Biochemist: Which surface does this 90-residue minibinder cover on its target, a PDZ domain of zebrafish protein scribble homolog?

Target: ATCLIRNDKGLGFSIAGGKGSTLYRVGDTGIFISRIAEGGAAHRDNILQVGDRVISINGVDMTEARHDQAVALLTGTSPTITLVVDREQ

Starting binder: PYDVYLISGDNAVLIGPIYNKYVGLYNVFVDPAKVSDGLSANFSPDEKPISIEKSFDEAVKKGIEYVKKNYSDYLKDGYRMVIRKSPDPN

In silico complex, binder last:
């Protein structure tokens, strides 16, 4: 799924996992949505769910990324953040 | 699921255990909030849980212990507990 989030009052989600960080899923270096804030931008968009795997951030491939790389993209000055996520089930 | 707030005046602390379906455990998050902001917590994309617990009840207990240790000055004039049903994300 593709999610576009305006970054004017924070994104309203956190990530976990990625290379160089404690893994979210055993044996999997992927980056995952770990928390969604009630009433925040991500929650209001109603697309993301906790446990979604982050495939890309603003067109940058995250499937083999370090945690710090993902954080840097999410905390940058872009007015919007575009996520592509994958969801099992 | 339920969010637990500890509130003193306008100052609040949210304890929000979040289930990780891949490992069957609860990530415990503790964040400050404000009643004037509708109890919305601000947190960064890289926020880490303060603990990981086997059950919701254990997660809440750890969150409360953490608040007592780390937010006592923020809530120092006494506090009350408010439990609110979390909106289900989808």
């Amino acid at each position: 799924a593709t999610c576009l989030i305006r970054n004017d009052k924070g994104l309203g989600f956190s990530i976990a996992g990625g290379k160089g960080s404690t893994l979210y899923r055993v044996g999997d270096t992927g980056i995952f949505i770990s928390r969604i804030a009630e009433g925040g931008a991500a929650h209001r968009d109603n697309i993301l769910q906790v446990g979604d795997r982050v495939i890309s951030i603003n067109g940058v491939d995250m499937t083999e990324a370090r945690h710090d790389q993902a954080v840097a993209l999410l905390t940058g000055t872009s007015p919007t953040i575009t996520l592509v996520v994958d969801r099992e089930q | 699921p339920y969010d637990v707030y500890l509130i003193s005046g306008d100052n609040a602390v949210l304890i929000g255990p979040i289930y990780n379906k891949y490992v069957g455990l609860y990530n415990v998050f503790v964040d400050p909030a404000k009643v004037s902001d509708g109890l919305s917590a601000n947190f960064s994309p890289d926020e880490k849980p303060i603990s990981i617990e086997k059950s919701f009840d254990e997660a809440v207990k750890k969150g409360i212990e953490y608040v007592k240790k780390n937010y006592s000055d923020y809530l120092k004039d006494g506090y009350r507990m408010v439990i609110r049903k979390s909106p289900d994300p989808n």

Structural biologist: One binder loop lies between the target strand containing I15 and the helix bearing V71, L74 and T75. The binder's sheet covers target R35 and extends toward target Y24 and E38. Every structure and binding outcome here is a prediction, with no affinity measurement behind it.

Biochemist: Each step is compared with the working design, the best so far. Binder N20 rests against target Y24 and hydrogen-bonds to its backbone. If N20W were built, would it bind better than the start?

Structural biologist: Probably not; it is predicted to fall far short. No reliable pose emerges. The bulky indole presumably cannot reproduce the small amide's hydrogen bond.

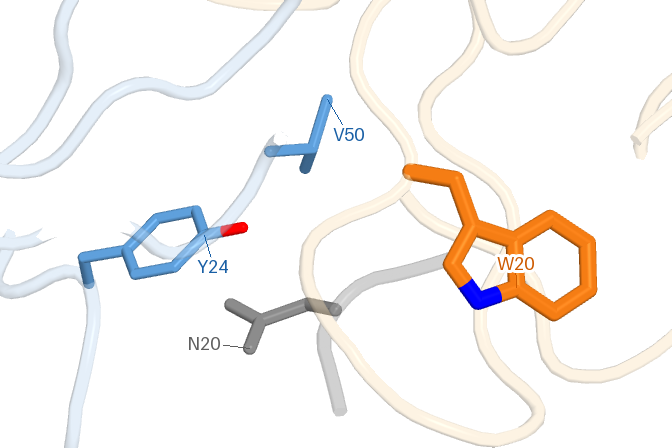
N20W overlaid on the earlier pose near target Y24 and V50, with the old side chain gray, the new one orange and target residues blue. These views use one predicted model apiece and draw its polar contacts as dashes; only those that persist from model to model count as bonds in the text.

Biochemist: Binder D3, on the first strand, sits near the like charge of target E38. Does D3K help or harm binding?

Structural biologist: Neither, really, in the prediction, so D3 stays. The lysine touches target E38, and binder N90 gains contact with target V50, but relieving the repulsion seems insufficient here.

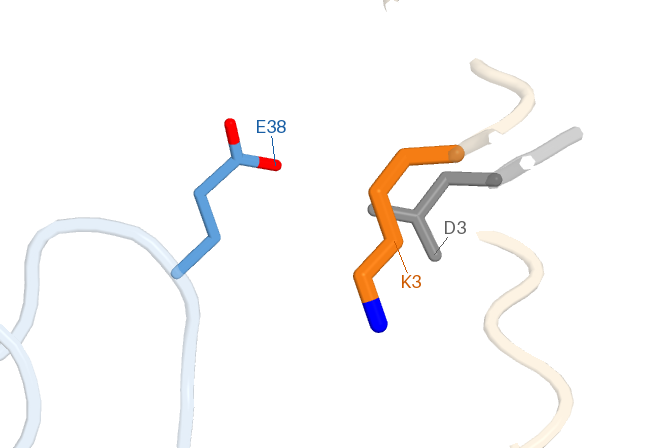
D3K beside target E38.

Biochemist: Binder D31, on the third strand, forms a salt bridge with target R35. Is D31N a stronger or weaker binder?

Structural biologist: It is modelled as about on par. Asparagine still hydrogen-bonds to that arginine, which may make up for the lost charge.

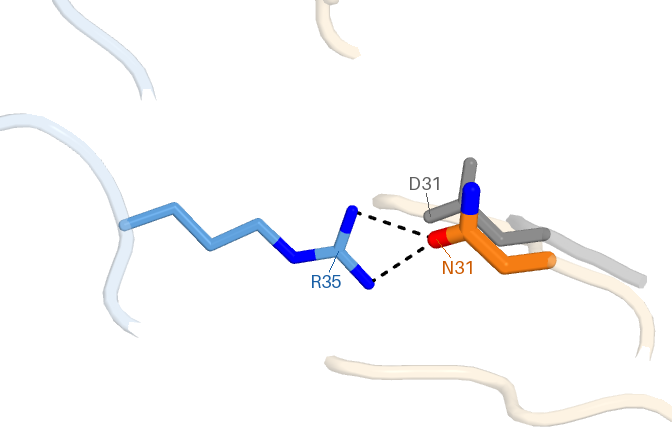
D31N beside target R35.

Biochemist: Binder I18, on the second strand, lies against target R35 and V50. Tighter or looser after I18M?

Structural biologist: Neither, as computed. Methionine keeps the arginine contact and loses the valine, suggesting that the latter contributes little from this position.

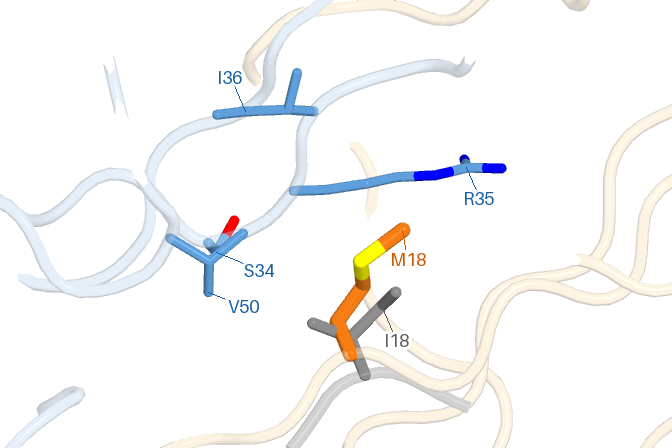
I18M with target S34, R35, I36 and V50.

Biochemist: Binder F29, on the third strand, leans on target R35. What does F29Y do to binding strength?

Structural biologist: Predicted strength drops sharply, and the binder's placement becomes uncertain. There may be no room or partner for the added hydroxyl.

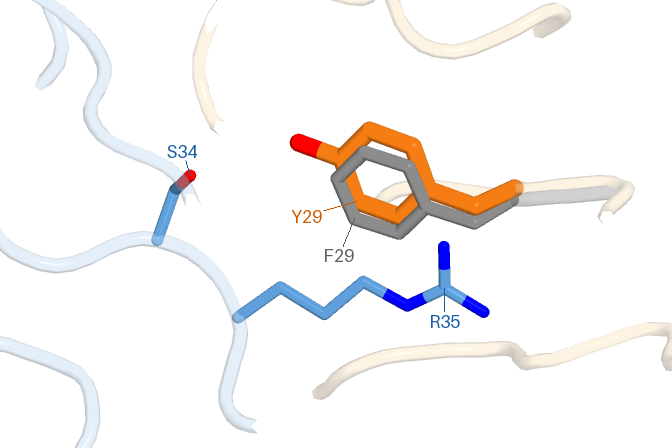
F29Y overlaid on the earlier pose near target S34 and R35.

Biochemist: Would F29D, putting an acid beside that same arginine, beat the working design?

Structural biologist: Probably not; it is expected to trail badly. With no dependable pose, I can only infer that charge cannot replace the ring's packing.

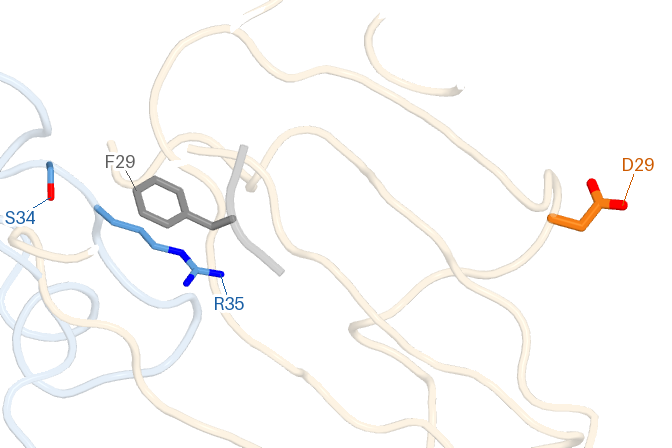
F29D overlaid on the earlier pose near target S34 and R35.

Biochemist: Binder loop residue Y22 nestles among target Y24, R25, F32 and G51, hydrogen-bonding to the glycine's backbone. Plainly, does Y22N help or harm?

Structural biologist: It harms predicted binding greatly. The complex has no convincing arrangement, and asparagine is probably too short to fill that site.

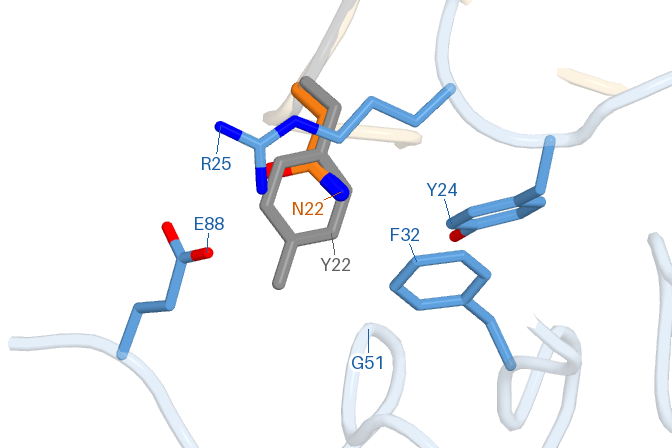
Y22N overlaid on the earlier pose near target Y24, R25, F32, G51 and E88.

Biochemist: Back at binder F29, against target R35, is F29W stronger or weaker?

Structural biologist: Much weaker, by prediction, again without a trustworthy pose. Both larger rings and a small acid fare badly, which suggests a close fit around phenylalanine.

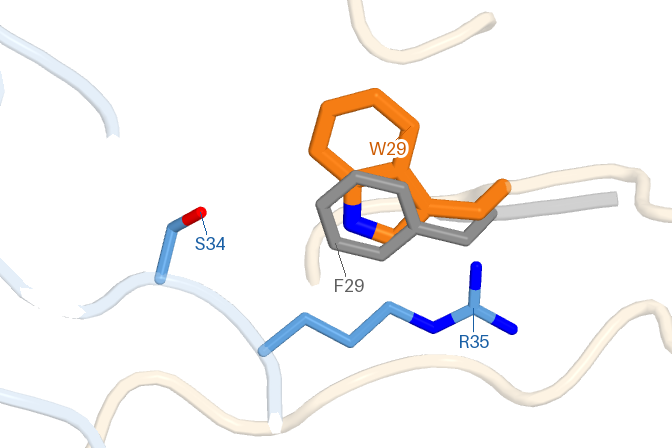
F29W overlaid on the earlier pose near target S34 and R35.

Biochemist: Binder loop residue P45 touches target L74 and T75 and makes a backbone-to-backbone hydrogen bond with target I15. Tighter or looser after P45N?

Structural biologist: Looser in the model. Its contacts are uncertain, but a polar amide probably suits this largely nonpolar groove poorly.

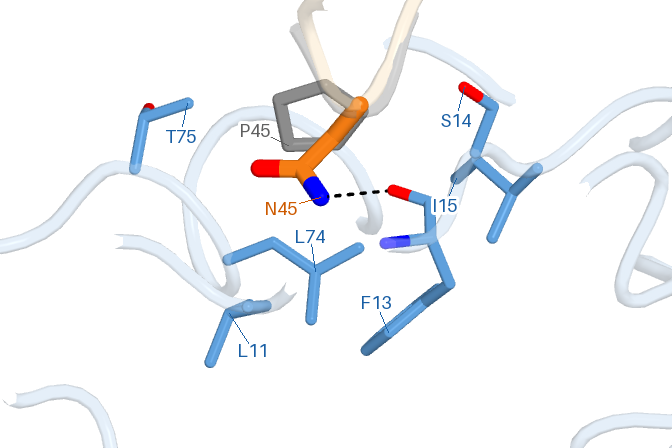
P45N with target L11, F13, S14, I15, L74 and T75.

Biochemist: Binder Y19, on the second strand, only grazes target Y24 and V50. How does Y19F affect binding?

Structural biologist: Computed binding falls steeply, with no settled pose. Such marginal contacts do not explain it; the hydroxyl might support the binder's own structure.

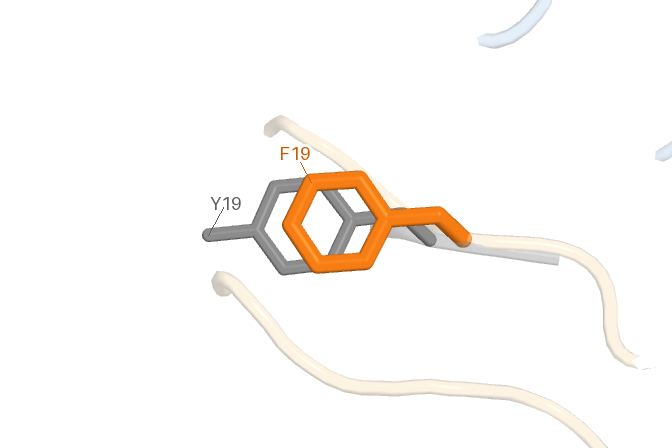
Y19F overlaid on the earlier pose, with no target residue close enough to draw.

Biochemist: Binder G16, on that strand too, makes no lasting target contact. Would G16E outperform the working design?

Structural biologist: Most likely, yes; predicted binding improves, and the swap is carried forward. Glutamate forms a salt bridge with target R35, apparently reaching a charge that glycine cannot.

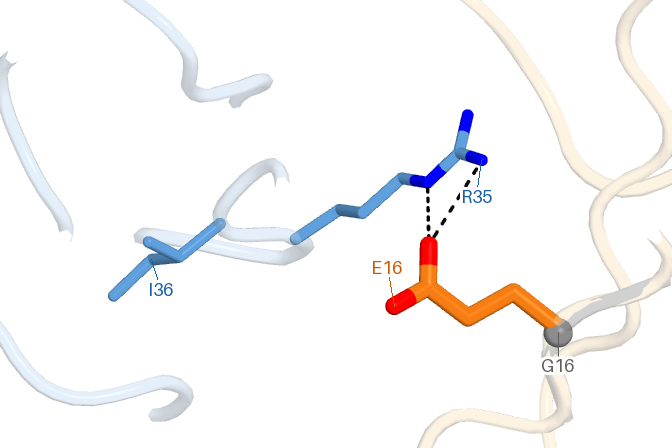
G16E with target R35 and I36.

Biochemist: With E16 in place, binder D3 still lies near target E38. Does D3K help or harm in this setting?

Structural biologist: It helps predicted binding greatly and joins the working design. Lysine now both touches target E38 and forms a salt bridge with it. The same swap was neutral earlier, so binder E16 may settle the interface in a way that lets this pair form.

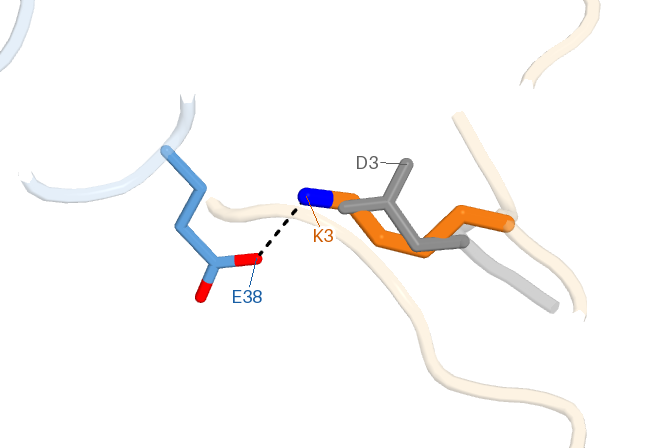
D3K beside target E38.

Biochemist: Binder P45 still bonds to target I15 and touches target L74 and T75. Is P45I stronger or weaker?

Structural biologist: About level, as modelled, so proline stays. Isoleucine keeps the backbone bond and contacts target L11, F13, I15, V71, L74 and T75. However, binder D46 loses its hydrogen bond to target H67 and its contact with target V71, perhaps cancelling the extra packing.

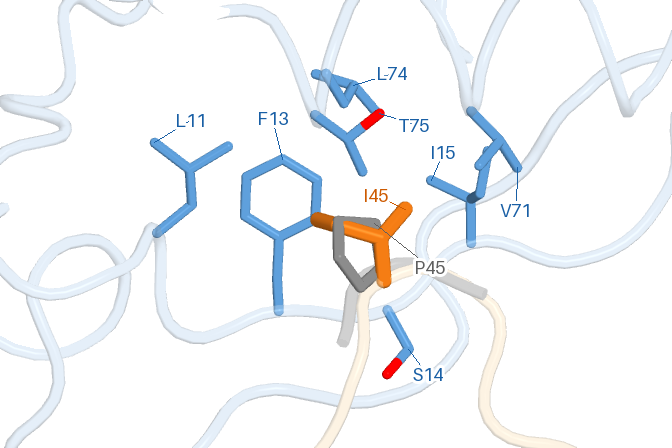
P45I with target L11, F13, S14, I15, V71, L74 and T75.

Biochemist: Binder D88, in a loop near the chain's end, has no consistent target partner. Tighter or looser after D88Y?

Structural biologist: Tighter, by prediction, and the swap is kept. Tyrosine hydrogen-bonds to the backbone of target I36 and rests on target V50. That added anchor seems to outweigh binder K3 losing its packing against target E38, where the salt bridge survives.

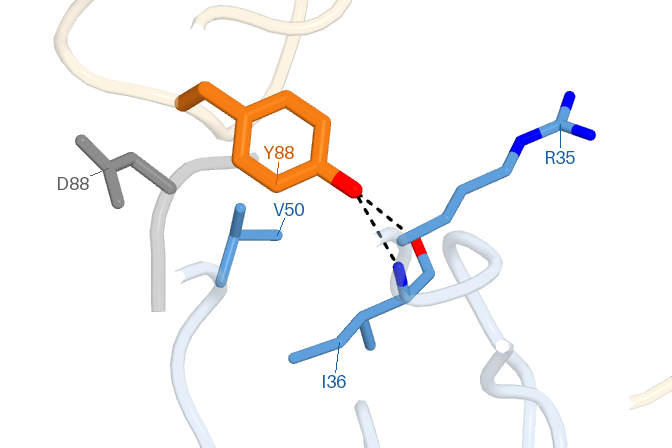
D88Y near target R35, I36 and V50, with the old binder overlaid on the new pose.

Biochemist: Binder N20 still holds target Y24 through packing and a bond to its backbone. What is the impact of N20Y?

Structural biologist: Expected binding strength decreases a great deal. The new ring touches target Y24, S34 and V50, bonding to the serine's backbone instead. Binder Y22 gains target E88 but loses target Y24, F32 and the bond to target G51. The larger residue probably dislodges its neighbor.

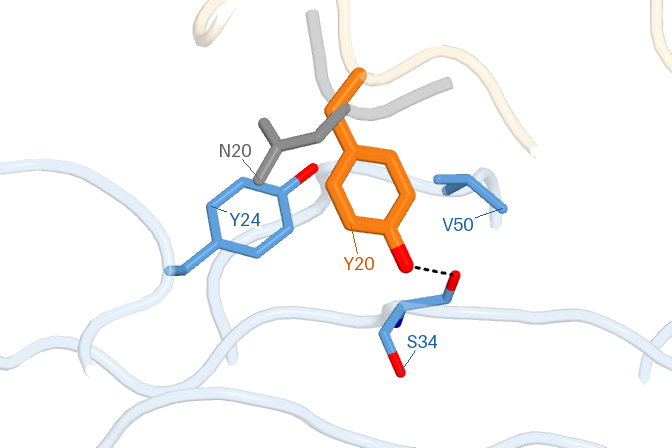
N20Y with target Y24, S34 and V50.

Biochemist: Binder Y22 sits among target Y24, R25, F32 and G51. If built, would Y22E bind better than the working design?

Structural biologist: Probably not; the prediction puts it far behind. Glutamate forms a salt bridge with target R25, but gives up the other contacts and approaches the like charge of target E88. As with asparagine, losing the ring's fit is the likely cost.

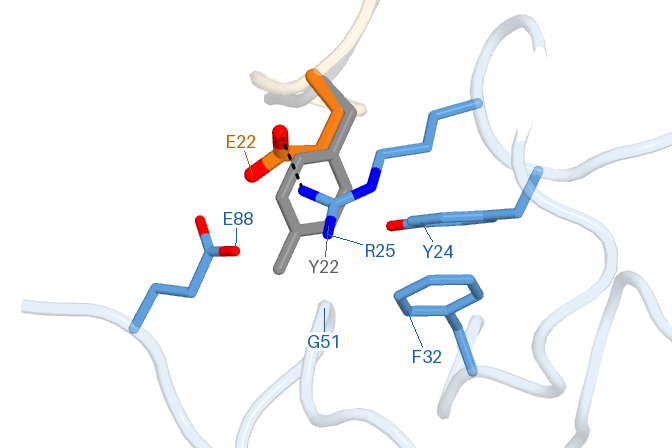
Y22E with target Y24, R25, F32, G51 and E88.

Biochemist: Binder loop residue E47 has a salt bridge to target R35. Does E47A help or harm?

Structural biologist: Neither, as computed, and E47 stays. Alanine merely brushes target S14. Binder E16 and D31 also pair with the arginine, which may make this bridge dispensable.

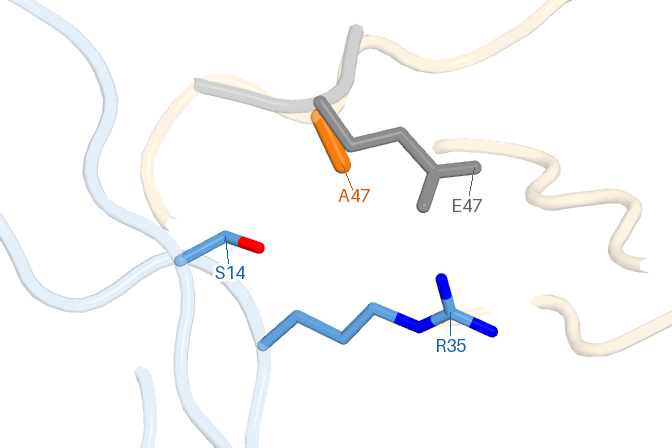
E47A with target S14 and R35.

Biochemist: Binder F43, in the same loop, lies against target F13, S14, R35 and A37. Is F43Y stronger or weaker?

Structural biologist: Weaker in the prediction. Tyrosine retains only target R35 and A37, and binder D46 loses its bond to target H67. Accommodating the hydroxyl may shift the loop.

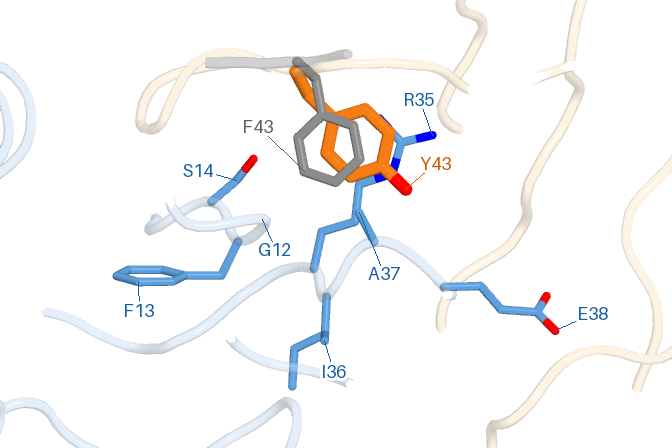
F43Y with target residues including F13, S14, R35 and A37.

Biochemist: Binder D46 itself hydrogen-bonds to target H67 and touches target V71. Tighter or looser after D46E?

Structural biologist: Looser, as modelled. Glutamate keeps the valine contact but loses the histidine bond. Since the charge is unchanged, the extra length probably misplaces the carboxylate.

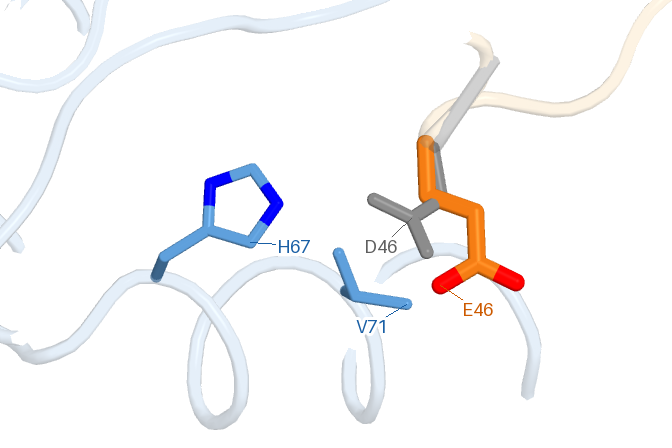
D46E with target H67 and V71.

Biochemist: Which design comes out best overall?

Structural biologist: The one carrying D3K+G16E+D88Y. It is predicted to bind far better than the start, with a confidently modelled interface.

Its sequence: PYKVYLISGDNAVLIEPIYNKYVGLYNVFVDPAKVSDGLSANFSPDEKPISIEKSFDEAVKKGIEYVKKNYSDYLKDGYRMVIRKSPYPN

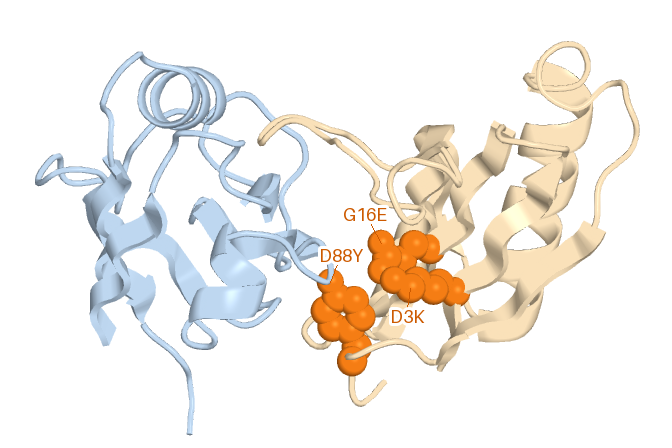
The whole final complex, with the target pale blue, the binder pale orange and the side chains of D3K+G16E+D88Y as orange spheres.

Biochemist: So what does this target want from a binder?

Structural biologist: The predictions favor complementary charges: an acid at binder position 16 for target R35 and, with that present, lysine at 3 for target E38. They also favor tyrosine at 88, reaching target V50 and the backbone of target I36.

Beyond those, they favor keeping a closely fitted set of binder residues: N20 and Y22 around target Y24, plain phenyl rings at 29 and 43 against target R35, and the short acid D46 for target H67. Binder Y19 matters too, though its contacts don't show why. Position 45 accepts proline or isoleucine, both nonpolar and both preserving the backbone bond to target I15, while 18, 31 and 47 each tolerate the one swap tried.

They argue against bulky rings at binder position 20, ringless polar residues at 22 or 29, tryptophan at 29, a hydroxyl at 29 or 43, asparagine at 45 and a longer acid at 46. A new contact seems to pay only when the existing anchors stay in place.